Q: The target is an Activator of Hsp90 ATPase homologue 1/2-like C-terminal domain-containing protein from Pseudomonadota.

Target sequence: MNKRAEPPPHDRLVLEYALEAPPEKVWRALSIPELREQWLPTGDLAQAEPLATTPGEAVSYRLRDDQPPFLESVVTLQIVPDTGGGSLLRIIHQLDAANDGPTTVMRAA

Starting minibinder: QYKVFLIAAALVYFIILLEARAERRARARRERVTMRAYDSDGRLVAELRATADNLFEANRRLEREYRAYLQ

Predicted structure:
Amino acid sequence: MNKRAEPPPHDRLVLEYALEAPPEKVWRALSIPELREQWLPTGDLAQAEPLATTPGEAVSYRLRDDQPPFLESVVTLQIVPDTGGGSLLRIIHQLDAANDGPTTVMRAA
Amino acid sequence: QYKVFLIAAALVYFIILLEARAERRARARRERVTMRAYDSDGRLVAELRATADNLFEANRRLEREYRAYLQ
Repeated sequence: MNKRAEPPPHDRLVLEYALEAPPEKVWRALSIPELREQWLPTGDLAQAEPLATTPGEAVSYRLRDDQPPFLESVVTLQIVPDTGGGSLLRIIHQLDAANDGPTTVMRAA
Repeated sequence: QYKVFLIAAALVYFIILLEARAERRARARRERVTMRAYDSDGRLVAELRATADNLFEANRRLEREYRAYLQ
């Protein structure tokens, strides 16, 4: 452990977007590599393969910052069908602990 | 880092554009999206509405409200 006893609220962010697009269309944008590259370039990924996939429902990617100290994080994208035929897109971002041995202190408020 | 706000906005914009390919662009530009940010405890921090025309600016405002909440 050695991270700065990170306060819980800024380790995890949840965003929701209520969209008119149907779940199947949203799922294609999240999962098909050619489409995924349009909003999440491969250069932003620690690895091209998803960490986890629940077909039609959720996918997780490991992100890697392109600036030192190259921190990694996990983004999980979930689709919840809406009652009107649209979709609730939930995006959950979880920072990895910045355990690089020497103390790395993040000043984000 | 809060790069995820930009990634999210790009994704939503792209989804709207994909939908518009089979429809008129004017209709796609009017499509509304509601955006929400929650903290780790599940508390709603901010809620905004946007269309494709102002999506990125609205999402930046969402990020600013979230960051102000965290202080």

A: All structures and binding changes here are computed predictions, not laboratory measurements.

Q: Does the binder substitution Ser40Ala impair binding to the target?

A: No, predicted binding is left about the same. This loop serine only grazes target Asp11 and Arg12, and alanine still grazes Arg12, so there seems little to lose. The starting design remains the reference, which each new design builds on and is compared with until one improves on it.

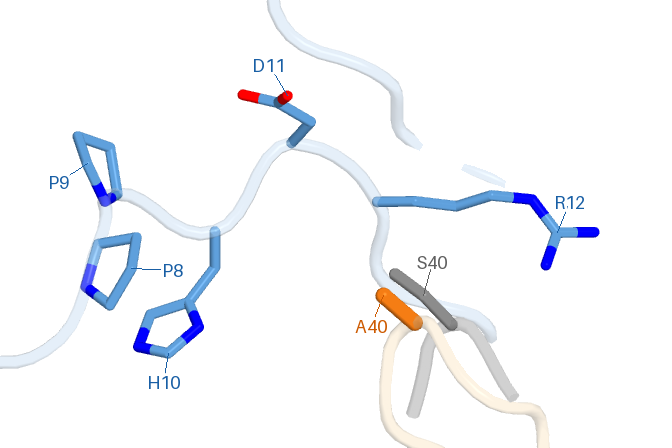
Binder Ser40Ala near target Asp11 and Arg12, with the old side chain gray, the new one orange and target residues blue. Each close-up shows one of several predicted models, with close polar atoms joined by dashes; the text goes by what most predictions agree on, which may be fewer bonds.

Q: Tell me whether the Tyr38Leu design gains or loses affinity.

A: It loses predicted affinity. In the binder's first strand, Tyr38 pairs backbone to backbone with target Val14, lies against Val14 and Glu16, and hydrogen-bonds to Glu16. Leucine holds no lasting contact and the binder shifts, suggesting that the broad ring helps seat the strand.

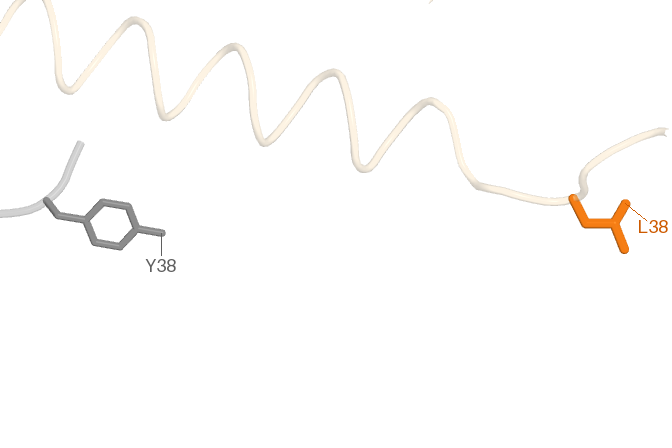
Binder Tyr38Leu, with the old binder laid onto the new pose.

Q: I only have budget for designs that improve binding. Does Phe5Arg with Ala10Leu and Ala37Ile qualify?

A: It doesn't; predicted binding falls sharply. In the reference, the first helix sets Phe5 against target Leu13 and Leu15, and Ala10 against target Trp39, while binder Ala37 skims the target strand. No reliable complex emerges after the change. Putting a charge against two leucines is a plausible cause, though it isn't isolated.

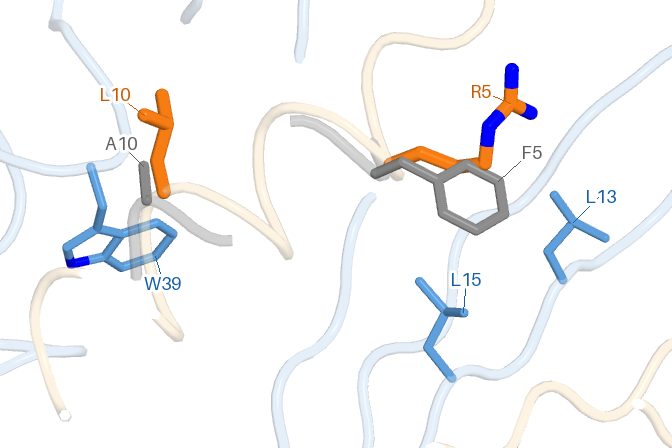
Binder Phe5Arg and Ala10Leu with target Leu13, Leu15 and Trp39.

Q: Is Glu19Leu worth pursuing?

A: Not for binding, which is predicted to be about unchanged. This loop residue trades contact with target Ala21 for contact with Lys25, apparently an even exchange.

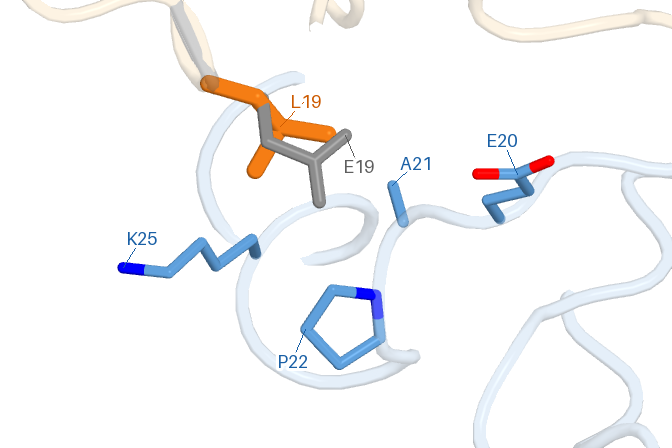
Binder Glu19Leu with target Ala21 and Lys25.

Q: Is Gln1Ser predicted to improve on the reference?

A: Yes, it is an improvement and becomes the reference. The terminal glutamine brushes target Asp65, His93 and Leu95, and serine brushes only His93, which hardly explains the gain. Elsewhere, binder Ile15 gains a backbone hydrogen bond to target Lys25 and binder Leu18 meets target Leu35, while binder Glu19 leaves target Ala21.

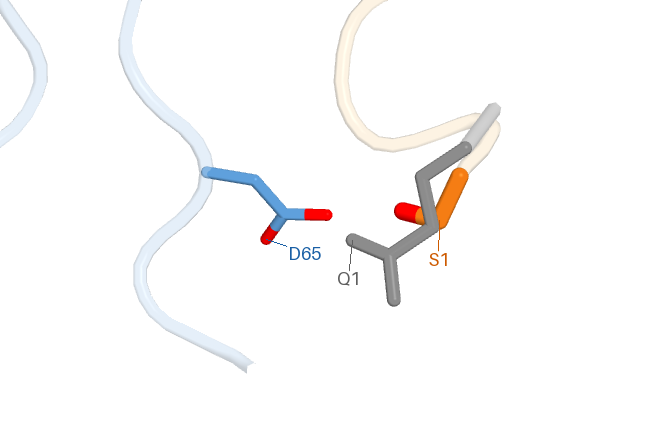
Binder Gln1Ser with target Asp65.

Q: Give a verdict on Phe5Asp with Arg32Asp and Asp41Phe: tighter, looser or the same?

A: Far looser in the prediction, with no dependable placement of the binder. Before, binder Phe5 covers target Leu13 and Leu15, binder Arg32 has a backbone hydrogen bond to target Glu20, and binder Asp41 has no stable partner. Aspartate probably suits neither the leucines nor the acidic Glu20, but the effects can't be separated.

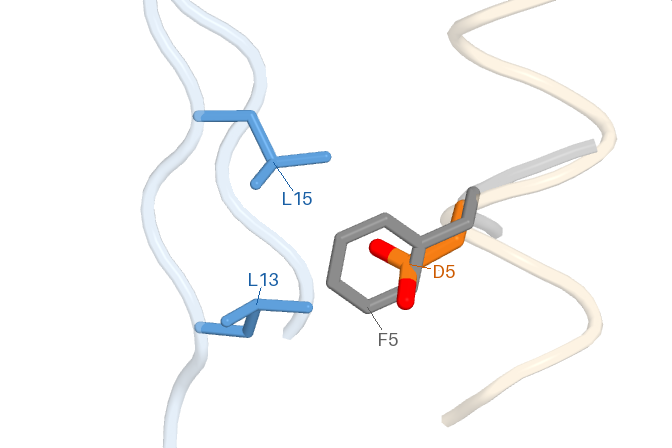
Binder Phe5Asp with target Leu13 and Leu15.

Q: Does Phe14Val with Glu31His and Thr34Ile impair binding?

A: Yes, modelled binding is impaired. Valine keeps the helix's contacts with target Leu35 and Gln38 but loses Ala29, and histidine leaves target Glu20. Binder residue 34 now pairs with target Glu16 instead of Ala18, so the strand appears to slip as the binder shifts.

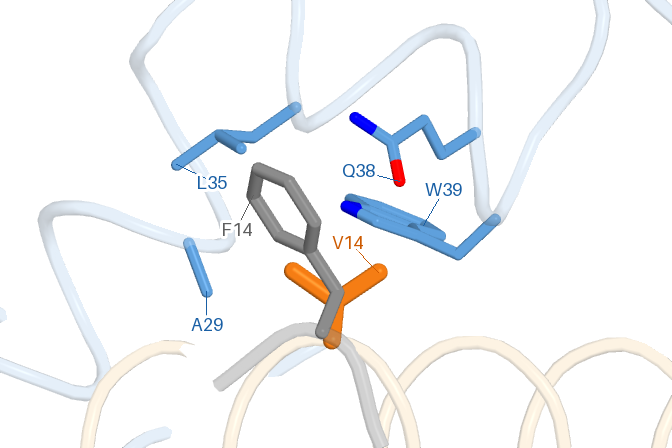
Binder Phe14Val with target Ala29, Leu35, Gln38 and Trp39.

Q: Does Glu31Arg with Ala37Val gain or lose affinity?

A: It loses a great deal of predicted affinity. Arginine turns a like-charge encounter with target Glu20 into a salt bridge, and valine settles against target Leu15, both seemingly favorable. Binder Ile15 and Leu18 lose their respective contacts with target Lys25 and Leu35, but the contacts don't readily explain so large a drop.

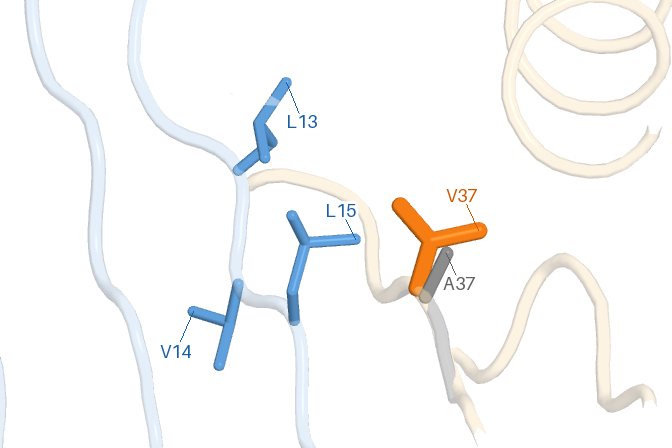
Binder Ala37Val with target Leu13, Val14 and Leu15.

Q: Does Ile7Phe with Leu11Arg qualify for my budget?

A: It doesn't; expected binding drops steeply, and no convincing complex forms. In the reference helix, Ile7 rests on target Trp39 and Leu40, and binder Leu11 sits among target Leu30, Trp39 and Leu89. Burying a charge in that hydrophobic pocket is the likely problem, although phenylalanine may contribute.

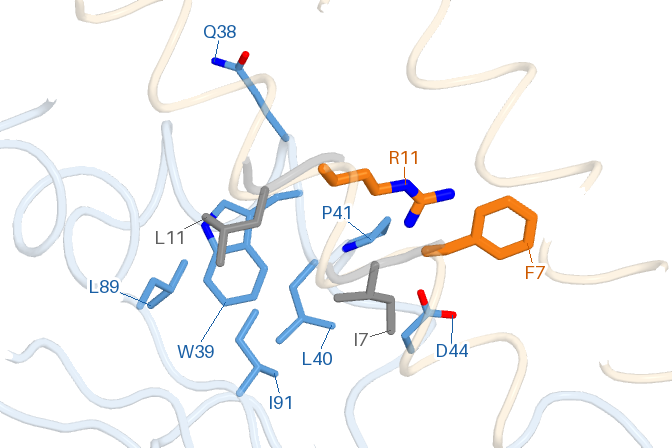
Binder Ile7Phe and Leu11Arg with target Trp39, Leu40 and Leu89.

Q: Is Glu19Asp with Tyr38Phe and Ser40Ala worth pursuing?

A: Yes, it is predicted to bind better, and all three substitutions enter the reference. Binder residue 19 switches its salt bridge from target Lys25 to Arg28. Phenylalanine keeps the strand pairing and packing without the hydrogen bond to target Glu16, so the hydroxyl looks dispensable. Alanine gives up a hydrogen bond to the target Arg12 backbone and touches Pro9. Ser40Ala alone is neutral in the starting design, but no single substitution can be credited here.

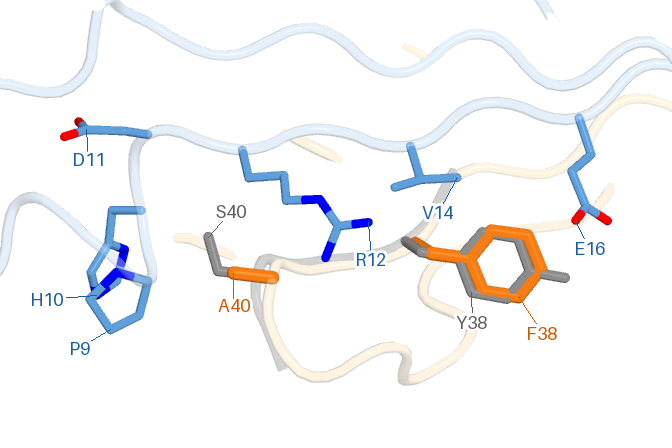
Binder Tyr38Phe and Ser40Ala with target Pro9, Arg12, Val14 and Glu16.

Q: Is Leu11Trp with Ala40Tyr and Gln71Tyr a predicted improvement?

A: No, a large step backward. Tryptophan keeps leucine's partners and adds target Val26, Leu77 and Ile91. Binder Tyr40 meets target His10 instead of Pro9, and binder Tyr71 grazes target Arg4. Polar links to target Glu20, Lys25 and Arg28 disappear, so the added bulk may disturb the fit.

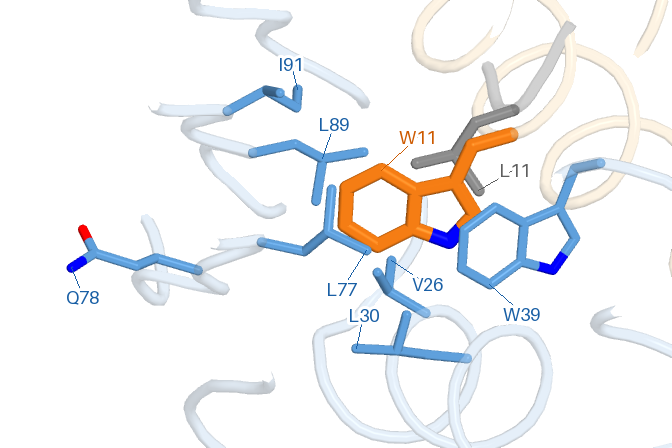
Binder Leu11Trp with target Val26, Leu30, Trp39, Leu77, Leu89 and Ile91.

Q: Give a verdict on Phe5Ile: tighter, looser or the same?

A: Much looser, as modelled. Isoleucine retains target Leu13 but loses Leu15, and binder Ala40 comes away from target Pro9. Hydrophobicity alone seems insufficient here, where the ring spans both leucines.

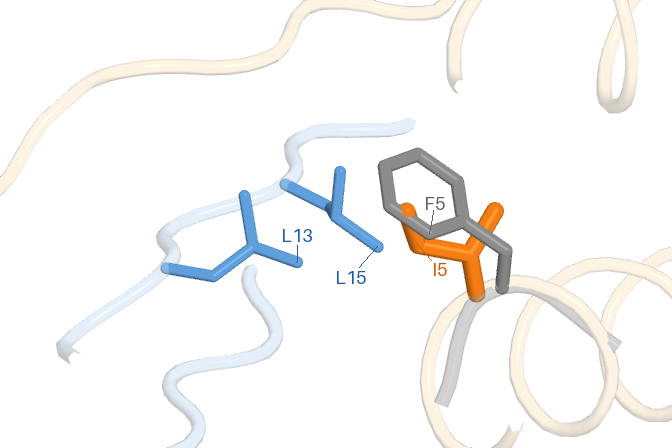
Binder Phe5Ile with target Leu13 and Leu15.

Q: Does Glu31Arg with Ala37Val and Phe38Tyr impair binding?

A: Yes, predicted binding is badly impaired. The binder shifts: arginine bonds to the target Ala18 backbone, valine meets target His10 and Leu13, and tyrosine pairs with target Arg12 instead of Val14. Both designs containing Glu31Arg and Ala37Val fare poorly, which casts suspicion on the pair without singling out either.

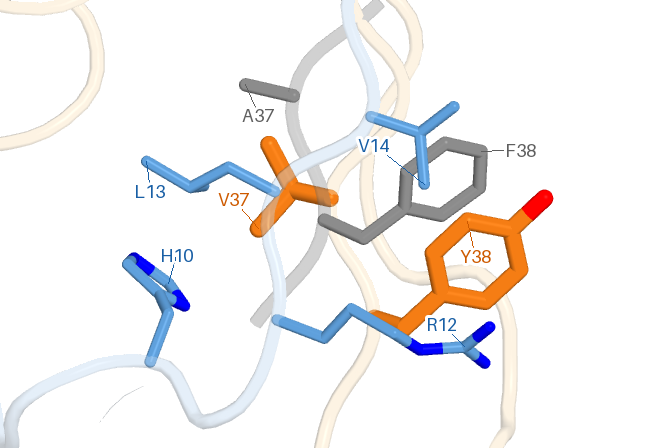
Binder Phe38Tyr and Ala37Val with target His10, Arg12, Leu13 and Val14, the old binder laid onto the new pose.

Q: Tell me whether Ala8Leu with Arg36Gln and Phe38Asn gains or loses affinity.

A: It loses heavily in the prediction, leaving no trustworthy complex. In the reference, binder Ala8 faces target Tyr17, while binder Arg36 and Phe38 pair with target Glu16 and Val14. Leucine may crowd the tyrosine, and asparagine lacks the ring that covers the target strand.

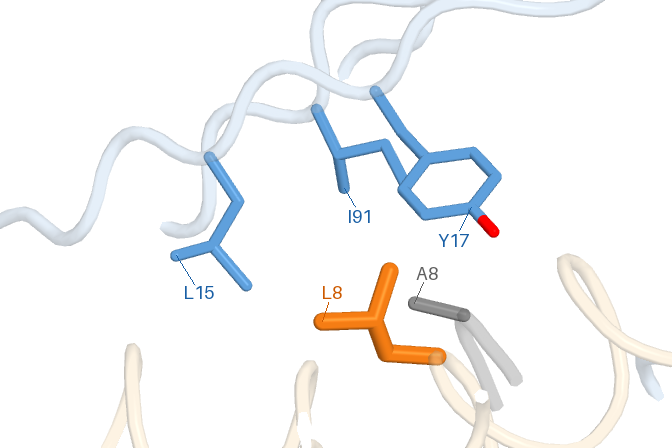
Binder Ala8Leu with target Leu15, Tyr17 and Ile91.

Q: Does Lys3Arg qualify for my budget?

A: It qualifies; computed binding goes up, making this the reference. Near the start of the helix, lysine forms a salt bridge with target Asp44. Arginine bridges both Asp44 and Asp65, probably because its broad guanidinium group can engage neighboring carboxylates together.

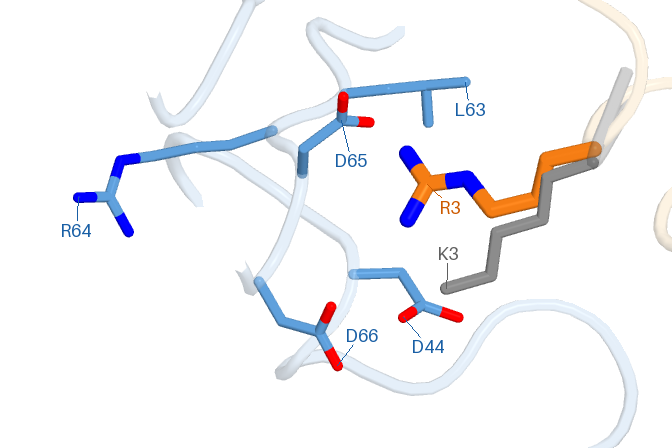
Binder Lys3Arg with target Asp44, Asp65 and Asp66.

Q: Is Tyr2Gly with Ile7Arg worth pursuing?

A: Yes, it is expected to bind better, and both substitutions carry forward. Tyrosine only skims target Ala108, and glycine has no lasting contact. Arginine gives up isoleucine's contact with target Trp39 but lies along Leu40 and Pro41 and forms a salt bridge with Asp44. Binder Arg3 also reaches target Asp66, while binder Phe14 loses target Trp39. Charge pairing may explain the gain, though neither substitution is tested alone.

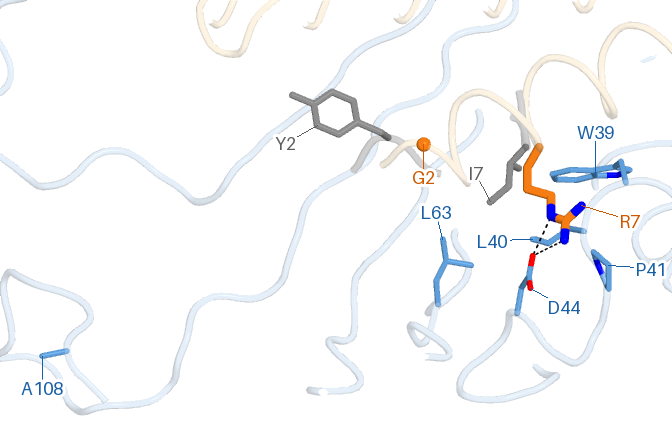
Binder Ile7Arg and Tyr2Gly with target Trp39, Leu40, Pro41, Asp44 and Ala108.

Q: Is Leu11Lys with Phe14Val predicted to improve on the reference?

A: No, it is a major step backward, with no credible bound arrangement. Lysine would bring charge into the pocket of target Leu30, Trp39 and Leu89, and valine removes the ring lying against target Ala29, Leu35 and Gln38. Either could undermine the helix's hold.

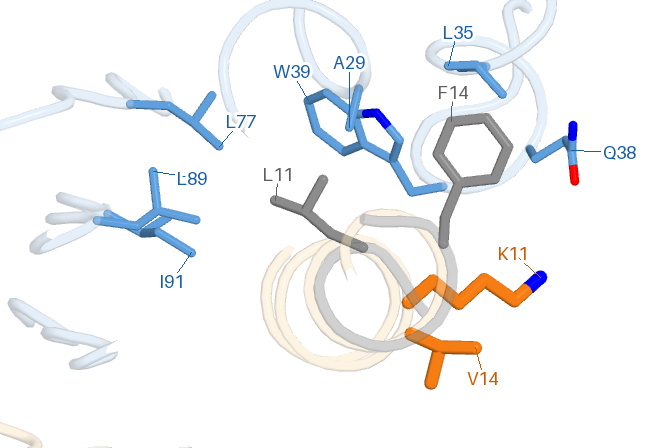
Binder Leu11Lys and Phe14Val with target Ala29, Leu35, Trp39 and Leu89.

Q: Give a verdict on Arg32His: tighter, looser or the same?

A: Looser, by prediction. Histidine preserves this loop's backbone hydrogen bond to target Glu20 but loses the salt bridge, and binder Asn59 no longer nestles against target Tyr17. A shorter, mostly neutral side chain probably complements the glutamate less well.

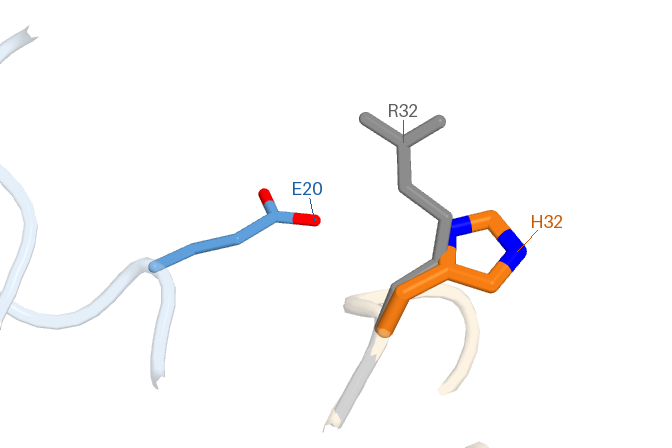
Binder Arg32His with target Glu20.

Q: Does Arg7Val with Thr34Asn impair binding?

A: Yes, predicted binding is impaired. Valine touches target Trp39 and Leu40 but cannot bridge to Asp44, and binder Arg3 loses target Asp66. Asparagine keeps the backbone pairing with target Ala18, so the lost salt bridges are the likelier, though unproven, cause.

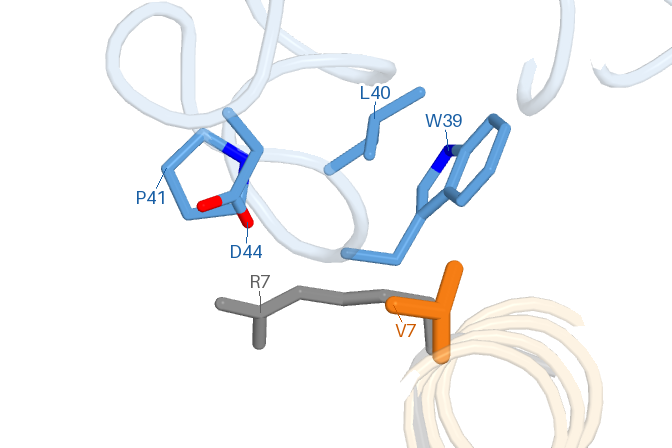
Binder Arg7Val with target Trp39, Leu40, Pro41 and Asp44.

Q: Which design is best overall?

A: The one carrying Gln1Ser, Tyr2Gly, Lys3Arg, Ile7Arg, Glu19Asp, Tyr38Phe and Ser40Ala. It is predicted to bind far better than the start, with a confidently modelled interface.

Final sequence: SGRVFLRAAALVYFIILLDARAERRARARRERVTMRAFDADGRLVAELRATADNLFEANRRLEREYRAYLQ

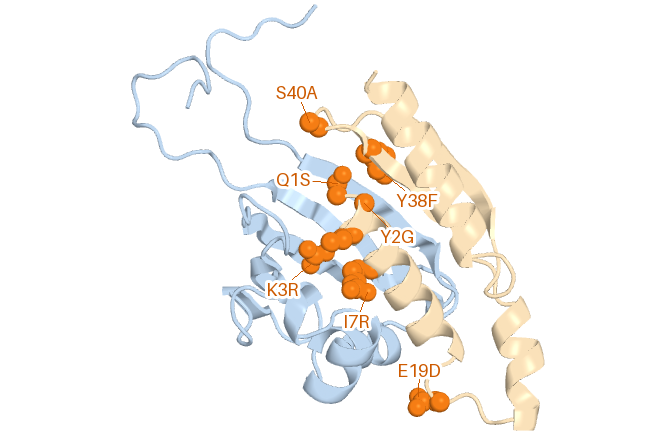
The whole final complex, with the target pale blue, the binder pale orange and side chains that differ from the start as orange spheres.

Q: What does this target want from a binder?

A: The predictions favor a hydrophobic helix face beside a strand that pairs with target Val14, Glu16 and Ala18. On the binder helix, that means a ring at Phe5 and, judging from combined substitutions, a medium-sized nonpolar Leu11, an aromatic Phe14 and perhaps a small Ala8. On the binder strand, position 38 favors phenylalanine or tyrosine.

Around this core, they favor complementary charges: binder Arg3 and Arg7 at the acidic patch of target Asp44, Asp65 and Asp66, binder Arg32 by target Glu20, and possibly binder Asp19 by target Arg28.

They disfavor designs that put charge at binder position 5 or 11, remove those interface rings, or shift the strand pairing. Extra contacts are no guarantee, since designs containing Leu11Trp, or Glu31Arg with Ala37Val, make new ones yet are predicted to bind far worse.